Designing a minibinder against a Pseudoduganella antirestriction protein

The target is an antirestriction protein from Pseudoduganella.

Target sequence: MDCSNGNAVVERVVRAQRVGEAGRIDCLPRHFGVMGIVAEHATYGTLARLSENYRGGYWHYYELDNGGFYMAPDGDKPYLMIVEGNGYEGIVSPDAAGIIACAMVYSHLSFRWDGAQFVRAFHQLREFIFMHGEHTDILQALD

Starting binder sequence: RDLEDLKDLEEAAARYLEAYLDNGDLASLDKFLEAFDRLADDGDGDDSPELKFLYKFYYEKYVK

The predicted pose of the binder on its target:
């Protein structure tokens, strides 16, 4: 007998799916309209400021099951991340580095230009962060 | 007259966007968003030709 009435734990596990090349051009405008240009540009700049070993390159786009979005650099090379504002220093995967940069950008844009859209984007990404294997480093960087 | 004003606004928005993307000029970003917001009030909703133009311009010039 299964007494799991408060325990129907098919959790809403938020999963990320990588966007294929054919879907890239429509991805940002669908998520952010015109502000997708700003978000992408700012995300590249943010990672460059946080990590001296970031040297550009290709980024993957990811759709989240809860409607969110993030992007992250290609490859396996870890990034040393230094966040001066809160003293965080740590080494993370390219995926975590992208998530940190995106979350910082969403927070900044929500404050300055388009609050509702980027508050939602930040919340959607944060739900995914709590399930991420690197959540401790990601949350400390964003703190 | 309305058409000329919309044309001027489109040209100004593109110039402000370039200044932001080329130089990181946050004042130009603010002006770009003001100009685009006014264009969007006059636009045709979700499939705005202005939005499609801006993304094509952005990807061709700034994202390879």

All structures and changes in binding here are computational predictions, unconfirmed by measurement.

Problem: Round 1 changes binder Tyr59, which rests on target Ile25 and hydrogen-bonds to target Tyr61, to His. What is the predicted effect on binding?

Solution: Improvement. His59 touches and hydrogen-bonds to target Glu40, while binder Tyr58 shifts its hydrogen bond from that glutamate to target His41, and binder Val63 meets target Tyr44. The smaller ring may let the binder's third helix settle more comfortably. This variant becomes the template, the best design so far, on which further substitutions are made.

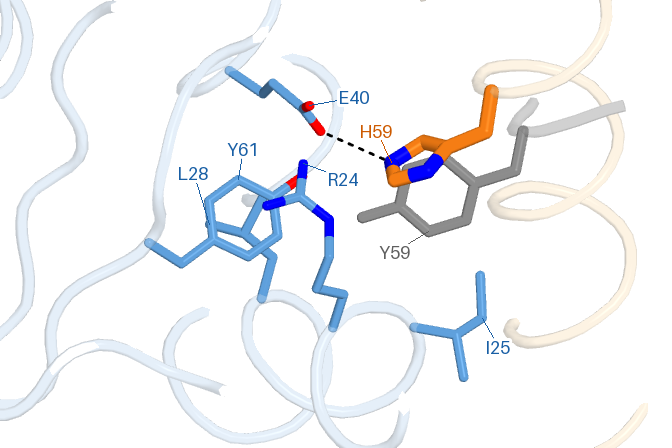
Tyr59 to His near target Ile25, Glu40 and Tyr61, with the old side chain gray, the new one orange and target residues blue. Throughout, dashed lines are the polar contacts of just the one model drawn; the text counts only contacts that most of the models share.

Problem: Round 2 changes Leu21 to Tyr, Leu29 to Ala and Tyr58 to Lys. In the template, Leu21 touches target His41, Leu29 touches target Val38 and Trp113, and Tyr58 lies against target Ile37, Glu40 and His41. Is the binder expected to engage more strongly?

Solution: No, far less strongly, and no reliable bound arrangement emerges. Lost hydrophobic packing is plausible, but no single substitution can be blamed.

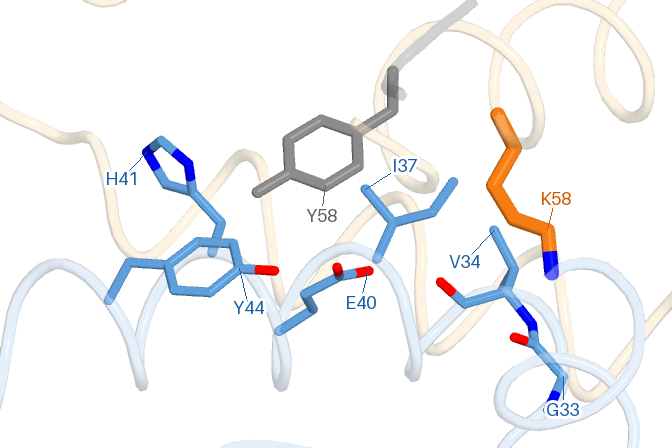
Tyr58 to Lys, overlaid on the template's pose, near target Ile37, Glu40 and His41.

Problem: Round 3 changes Leu29 to Tyr, Phe36 to Leu and Leu54 to Lys. Leu29 sits against target Val38 and Trp113, Phe36 contacts target Val34, and Leu54 grazes target Val34 and Ile37. Is this predicted to be neutral for binding?

Solution: No, it is very detrimental, and the binder's placement becomes uncertain. Reshaping these contacts while adding a charge probably suits the nonpolar patch poorly.

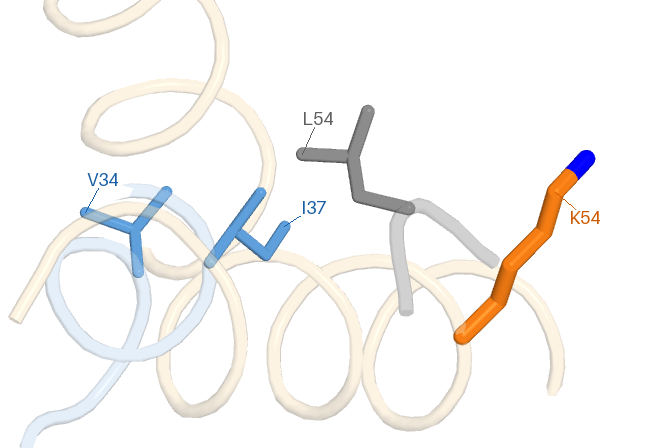
Leu54 to Lys, overlaid on the template's pose, beside target Val34 and Ile37.

Problem: Round 4 changes Asp30, a second-helix residue hydrogen-bonded to target Trp113, to Tyr. Does that make a weaker binder in the prediction?

Solution: Yes, much weaker. Tyr30 leans on the tryptophan without the hydrogen bond, and binder Lys56 reaches target Ile25. Extra packing apparently cannot replace the aspartate's polar interaction.

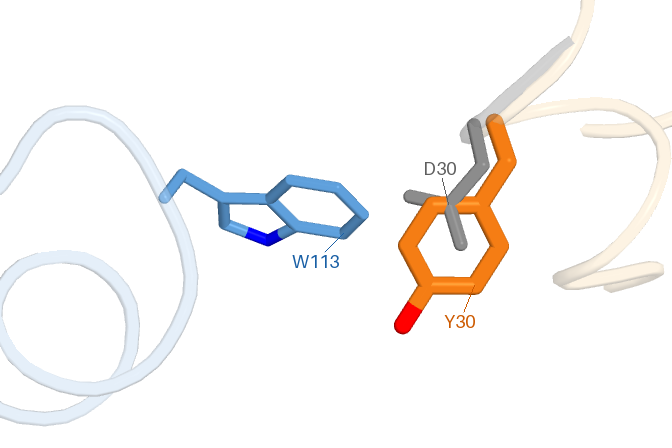
Asp30 to Tyr beside target Trp113.

Problem: Round 5 changes Phe36 to Arg and His59 to Arg. Phe36 covers target Val34, and His59 bonds to target Glu40. In brief, what is the predicted consequence?

Solution: A steep decline, with no dependable model of the complex. A charge beside the valine may be costly, though either arginine could be responsible.

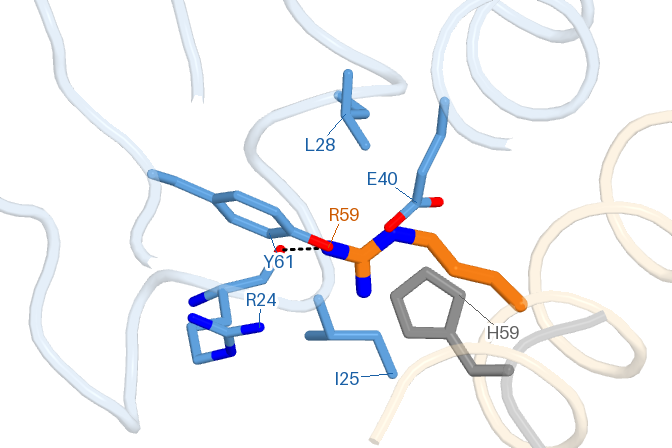
His59 to Arg near target Ile25, Glu40 and Tyr61.

Problem: Round 6 changes Leu21 to Lys, Asp30 to Glu and Tyr58 to Thr. Leu21 and Tyr58 both contact target His41, and Asp30 bonds to target Trp113. Will the modelled binder hold on more strongly?

Solution: No, far less strongly. Its position is unresolved, so weakened packing around target His41 is only a possible explanation.

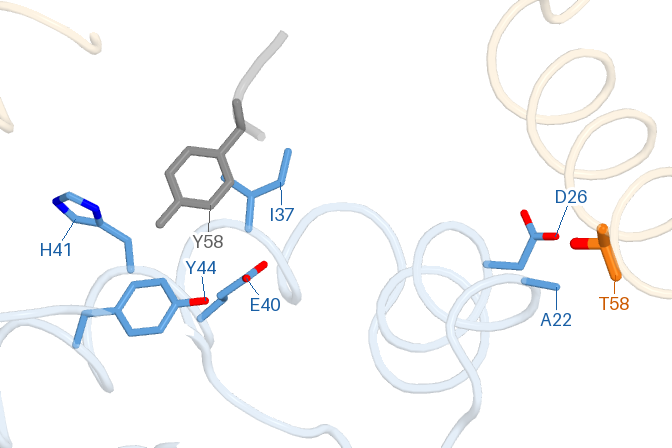
Tyr58 to Thr, overlaid on the template's pose, near target Ile37, Glu40 and His41.

Problem: Round 7 changes Leu54 to Trp and Lys64 to Asn. Leu54, on the third helix, skims target Val34 and Ile37, while the terminal Lys64 has no lasting target contact. Is the pair neutral for predicted binding?

Solution: No, it is highly beneficial, and both substitutions join the template. Trp54 only brushes target Ile37, and Asn64 stays free. Binder Leu33 trades target Trp113 for Val34, while binder Tyr58 loses a hydrogen bond to target His41 and binder His59 loses packing against target Glu40. These contacts do not explain the gain, and neither substitution is tested alone.

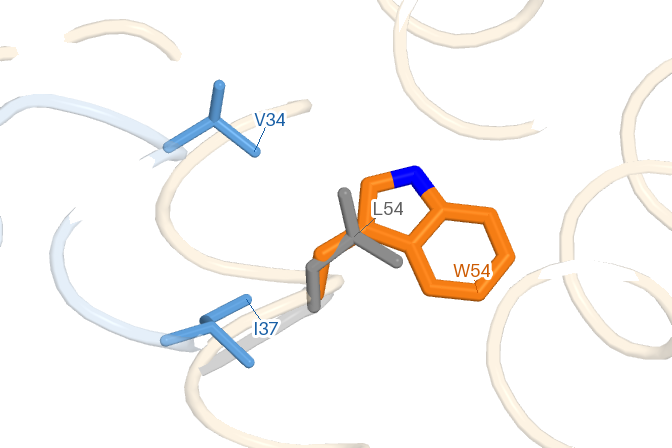
Leu54 to Trp beside target Val34 and Ile37.

Problem: Round 8 changes Pro49 to Ala, Leu51 to Ile and Lys56 to Arg, all in the third helix. Only Leu51 steadily touches the target, at Pro29, Gly33 and Val34. Is the result a weaker predicted binder?

Solution: Not weaker; stronger, in fact, and all three are carried forward. Ile51 keeps the same partners, Arg56 lies on target Ile25, and Ala49 makes no steady contact. Binder Tyr55 gains target Ile25 and a hydrogen bond to target Glu40, giving up bonds to the target backbone at Gly33 and Gly36. Better coverage of Ile25 may help, but the credit belongs to the group.

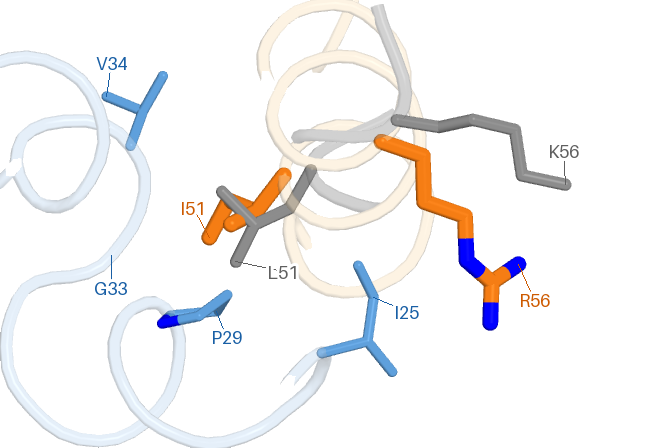
Leu51 to Ile and Lys56 to Arg near target Ile25, Pro29, Gly33 and Val34.

Problem: Round 9 changes Gly43, a second-helix residue with no regular target partner, to Phe. What is the computed effect, in short?

Solution: A large decline. Phe43 finds no partner either, yet binder Tyr55 and His59 lose target Ile25, and Tyr55 loses its bond to target Tyr61. The bulky ring may act indirectly, by altering the binder's shape.

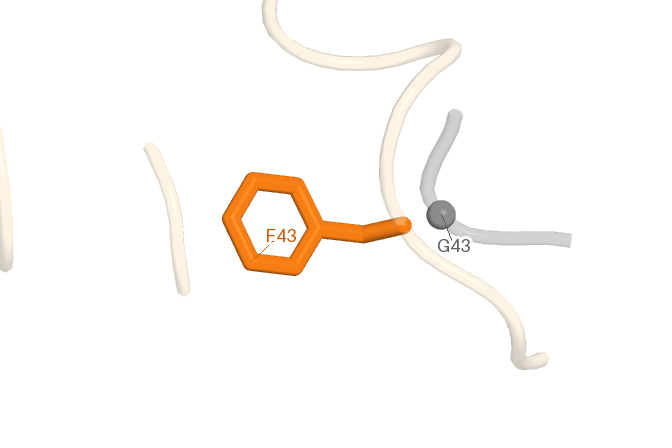
Gly43 to Phe, with the old binder overlaid on the new pose and no target residue close enough to draw.

Problem: Round 10 changes Glu4 to Lys, Leu26 to Ile and Tyr55 to Thr. Glu4 has no steady target contact, and Leu26 grazes target Arg112 and Trp113. Tyr55 nestles among target Ile25, Leu28, Pro29 and Ile37, hydrogen-bonding to target Glu40 and Tyr61. Should we expect stronger engagement?

Solution: No, far weaker, with no trustworthy docking arrangement. Losing the well-connected tyrosine seems the likeliest cause.

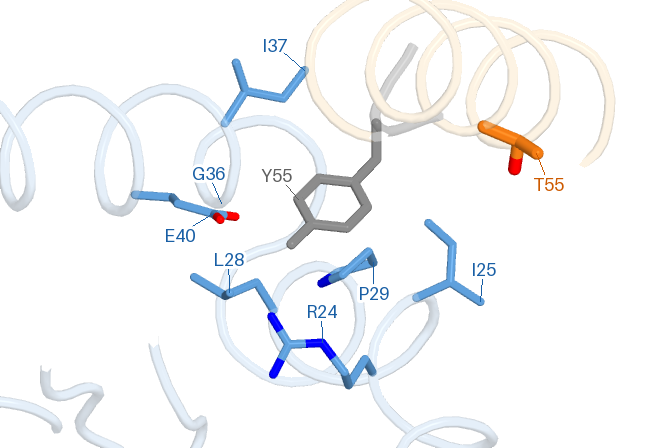
Tyr55 to Thr, overlaid on the template's pose, near target Ile25, Leu28 and Pro29.

Problem: Round 11 changes Gly24, a loop residue without a steady target contact, to Asp. Is that neutral as far as predicted binding goes?

Solution: Yes, about neutral. Asp24 lightly touches target His41, while binder Leu21 loses its backbone hydrogen bond to that residue, perhaps an even trade. The template keeps Gly24.

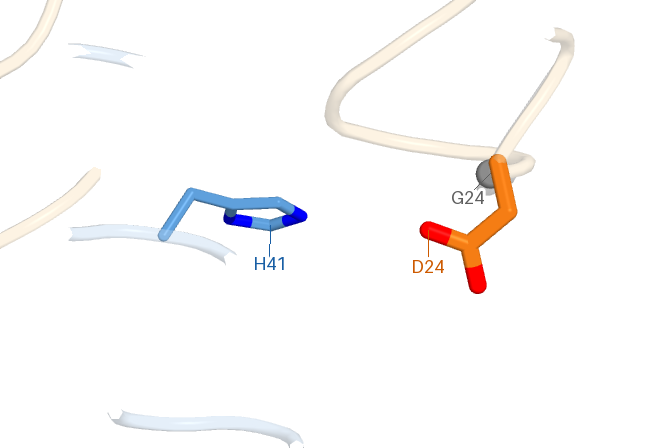
Gly24 to Asp beside target His41.

Problem: Round 12 changes Gly45 to Ala and Tyr55 to Thr. Gly45 sits in a loop without a target partner, whereas Tyr55 spans target Ile25 and Ile37. Does predicted binding weaken?

Solution: Yes, greatly, and the binder cannot be placed with confidence. The missing ring is again the suspect.

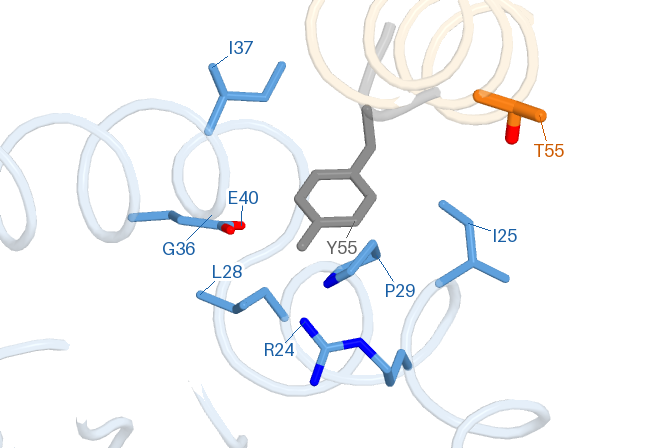
Tyr55 to Thr, overlaid on the template's pose, near target Ile25, Ile37 and Glu40.

Problem: Round 13 changes only Tyr55 to Thr, replacing the ring that meets target Ile25, Leu28, Pro29 and Ile37. How would you sum up the predicted effect?

Solution: A sharp decline, again without a credible bound structure. This substitution is enough by itself, probably because threonine is too short to fill the site or reach the tyrosine's hydrogen-bond partners.

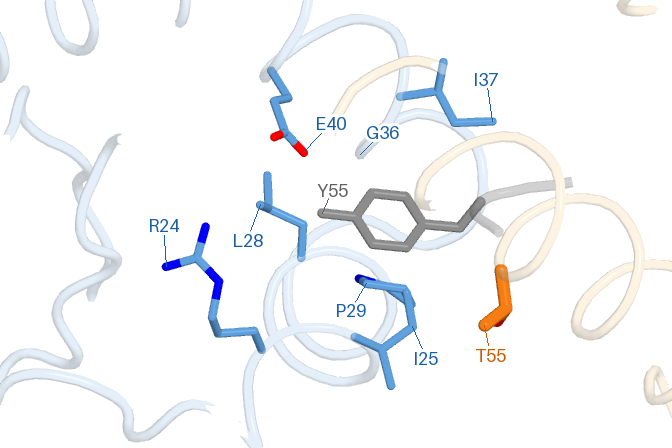
Tyr55 to Thr, overlaid on the template's pose, among target Ile25, Leu28, Pro29 and Ile37.

Problem: Round 14 changes Asp30 to Ile, Arg56 to Leu and Tyr58 to Lys. Asp30 now forms a salt bridge with target Arg112 alongside its bond to Trp113. Arg56 touches target Ile25, and Tyr58 covers target Ile37, Glu40 and His41. Will the computed grip tighten?

Solution: No, it loosens greatly, leaving the complex uncertain. Removing both the carboxylate and the aromatic ring plausibly undermines two separate patches.

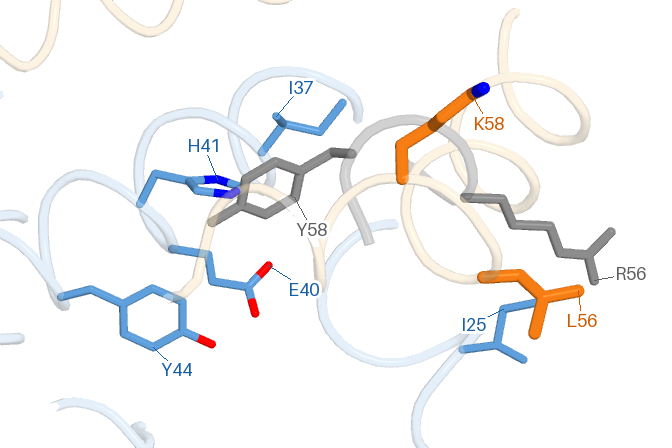
Tyr58 to Lys and Arg56 to Leu near target Ile25, Ile37, Glu40 and His41.

Problem: Round 15 changes Tyr55 to Glu and Arg56 to Lys, replacing neighbors that both rest on target Ile25. Is this neutral in the prediction?

Solution: No, it is strongly detrimental, and no clear binding mode appears. Glutamate likely fits the tyrosine's mostly nonpolar site poorly and may repel target Glu40, though the lysine could also contribute.

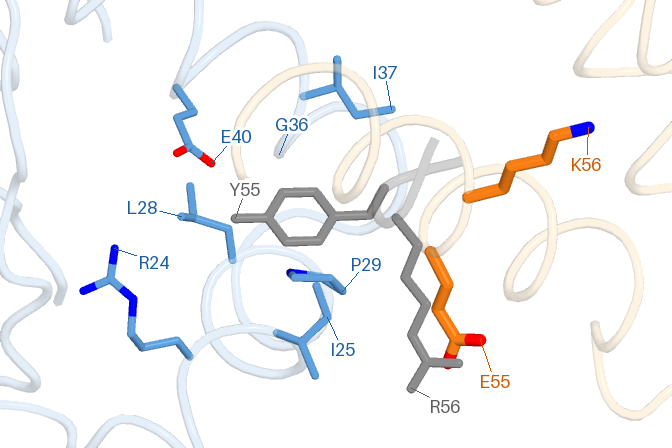
Tyr55 to Glu and Arg56 to Lys, overlaid on the template's pose, near target Ile25, Ile37 and Glu40.

Problem: Round 16 changes Leu26 to Ile and Tyr55 to Thr. Leu26 skims target Arg112 and Trp113, while Tyr55 fills the site around target Leu28. Might this weaken modelled binding?

Solution: Yes, severely, and the binder's position is unreliable. Thr55 does similar damage alone, so little can be learned about Ile26.

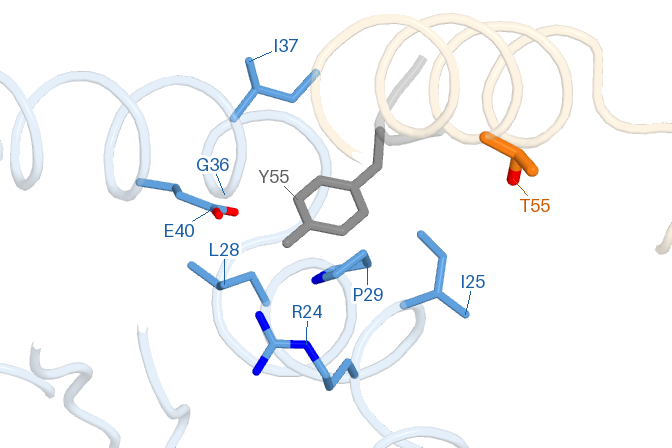
Tyr55 to Thr, overlaid on the template's pose, near target Leu28, Pro29 and Ile37.

Problem: Round 17 changes Asp30 to Phe, Trp54 to Ser and Tyr58 to Lys. Asp30 pairs with target Arg112 and Trp113, Trp54 brushes target Ile37, and Tyr58 lies across target Ile37, Glu40 and His41. Briefly, what happens to predicted binding?

Solution: A major decline, with no convincing bound model. Losing two aromatic side chains and a salt bridge could explain it, but their shares cannot be separated.

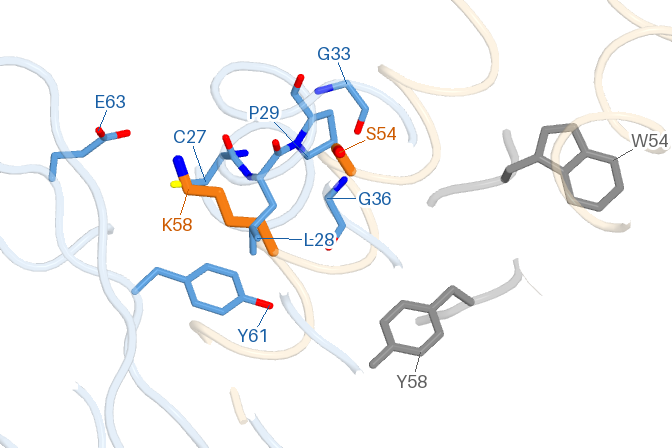
Tyr58 to Lys and Trp54 to Ser, overlaid on the template's pose, with target Leu28, Pro29, Gly33 and Tyr61.

The best design is the round 8 template, predicted to bind far better than the start. It carries Pro49 to Ala, Leu51 to Ile, Leu54 to Trp, Lys56 to Arg, Tyr59 to His and Lys64 to Asn.

Final binder sequence: RDLEDLKDLEEAAARYLEAYLDNGDLASLDKFLEAFDRLADDGDGDDSAEIKFWYRFYHEKYVN

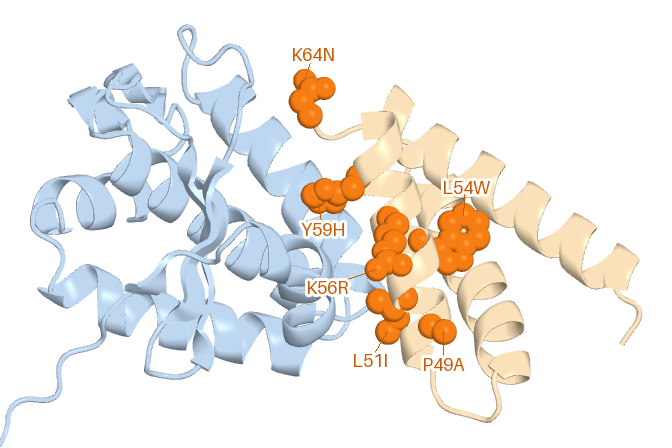
The final complex, with the target pale blue, the binder pale orange and side chains that differ from the start as orange spheres.

The predictions favor a binder that covers this target's nonpolar helical surface and bonds to the polar residues around it. On the binder's third helix, that means tyrosine at 55 to fill the site between target Ile25, Leu28, Pro29 and Ile37, and histidine at 59 to bond with target Glu40. Tyr58 also looks worth keeping, although it is only replaced in combinations. Trp54, Ile51 and Arg56 are favored along with their companion substitutions.

Elsewhere, hydrophobic and aromatic side chains at binder positions 17, 20, 21, 29, 32, 33 and 36 cover target Val34, Met35, Ile37, Val38 and His41, while aspartate at 30 suits target Arg112 and Trp113. The predictions argue against a short or charged residue at 55, a ring in place of Asp30 or Gly43, and combinations that swap packing residues for charged ones.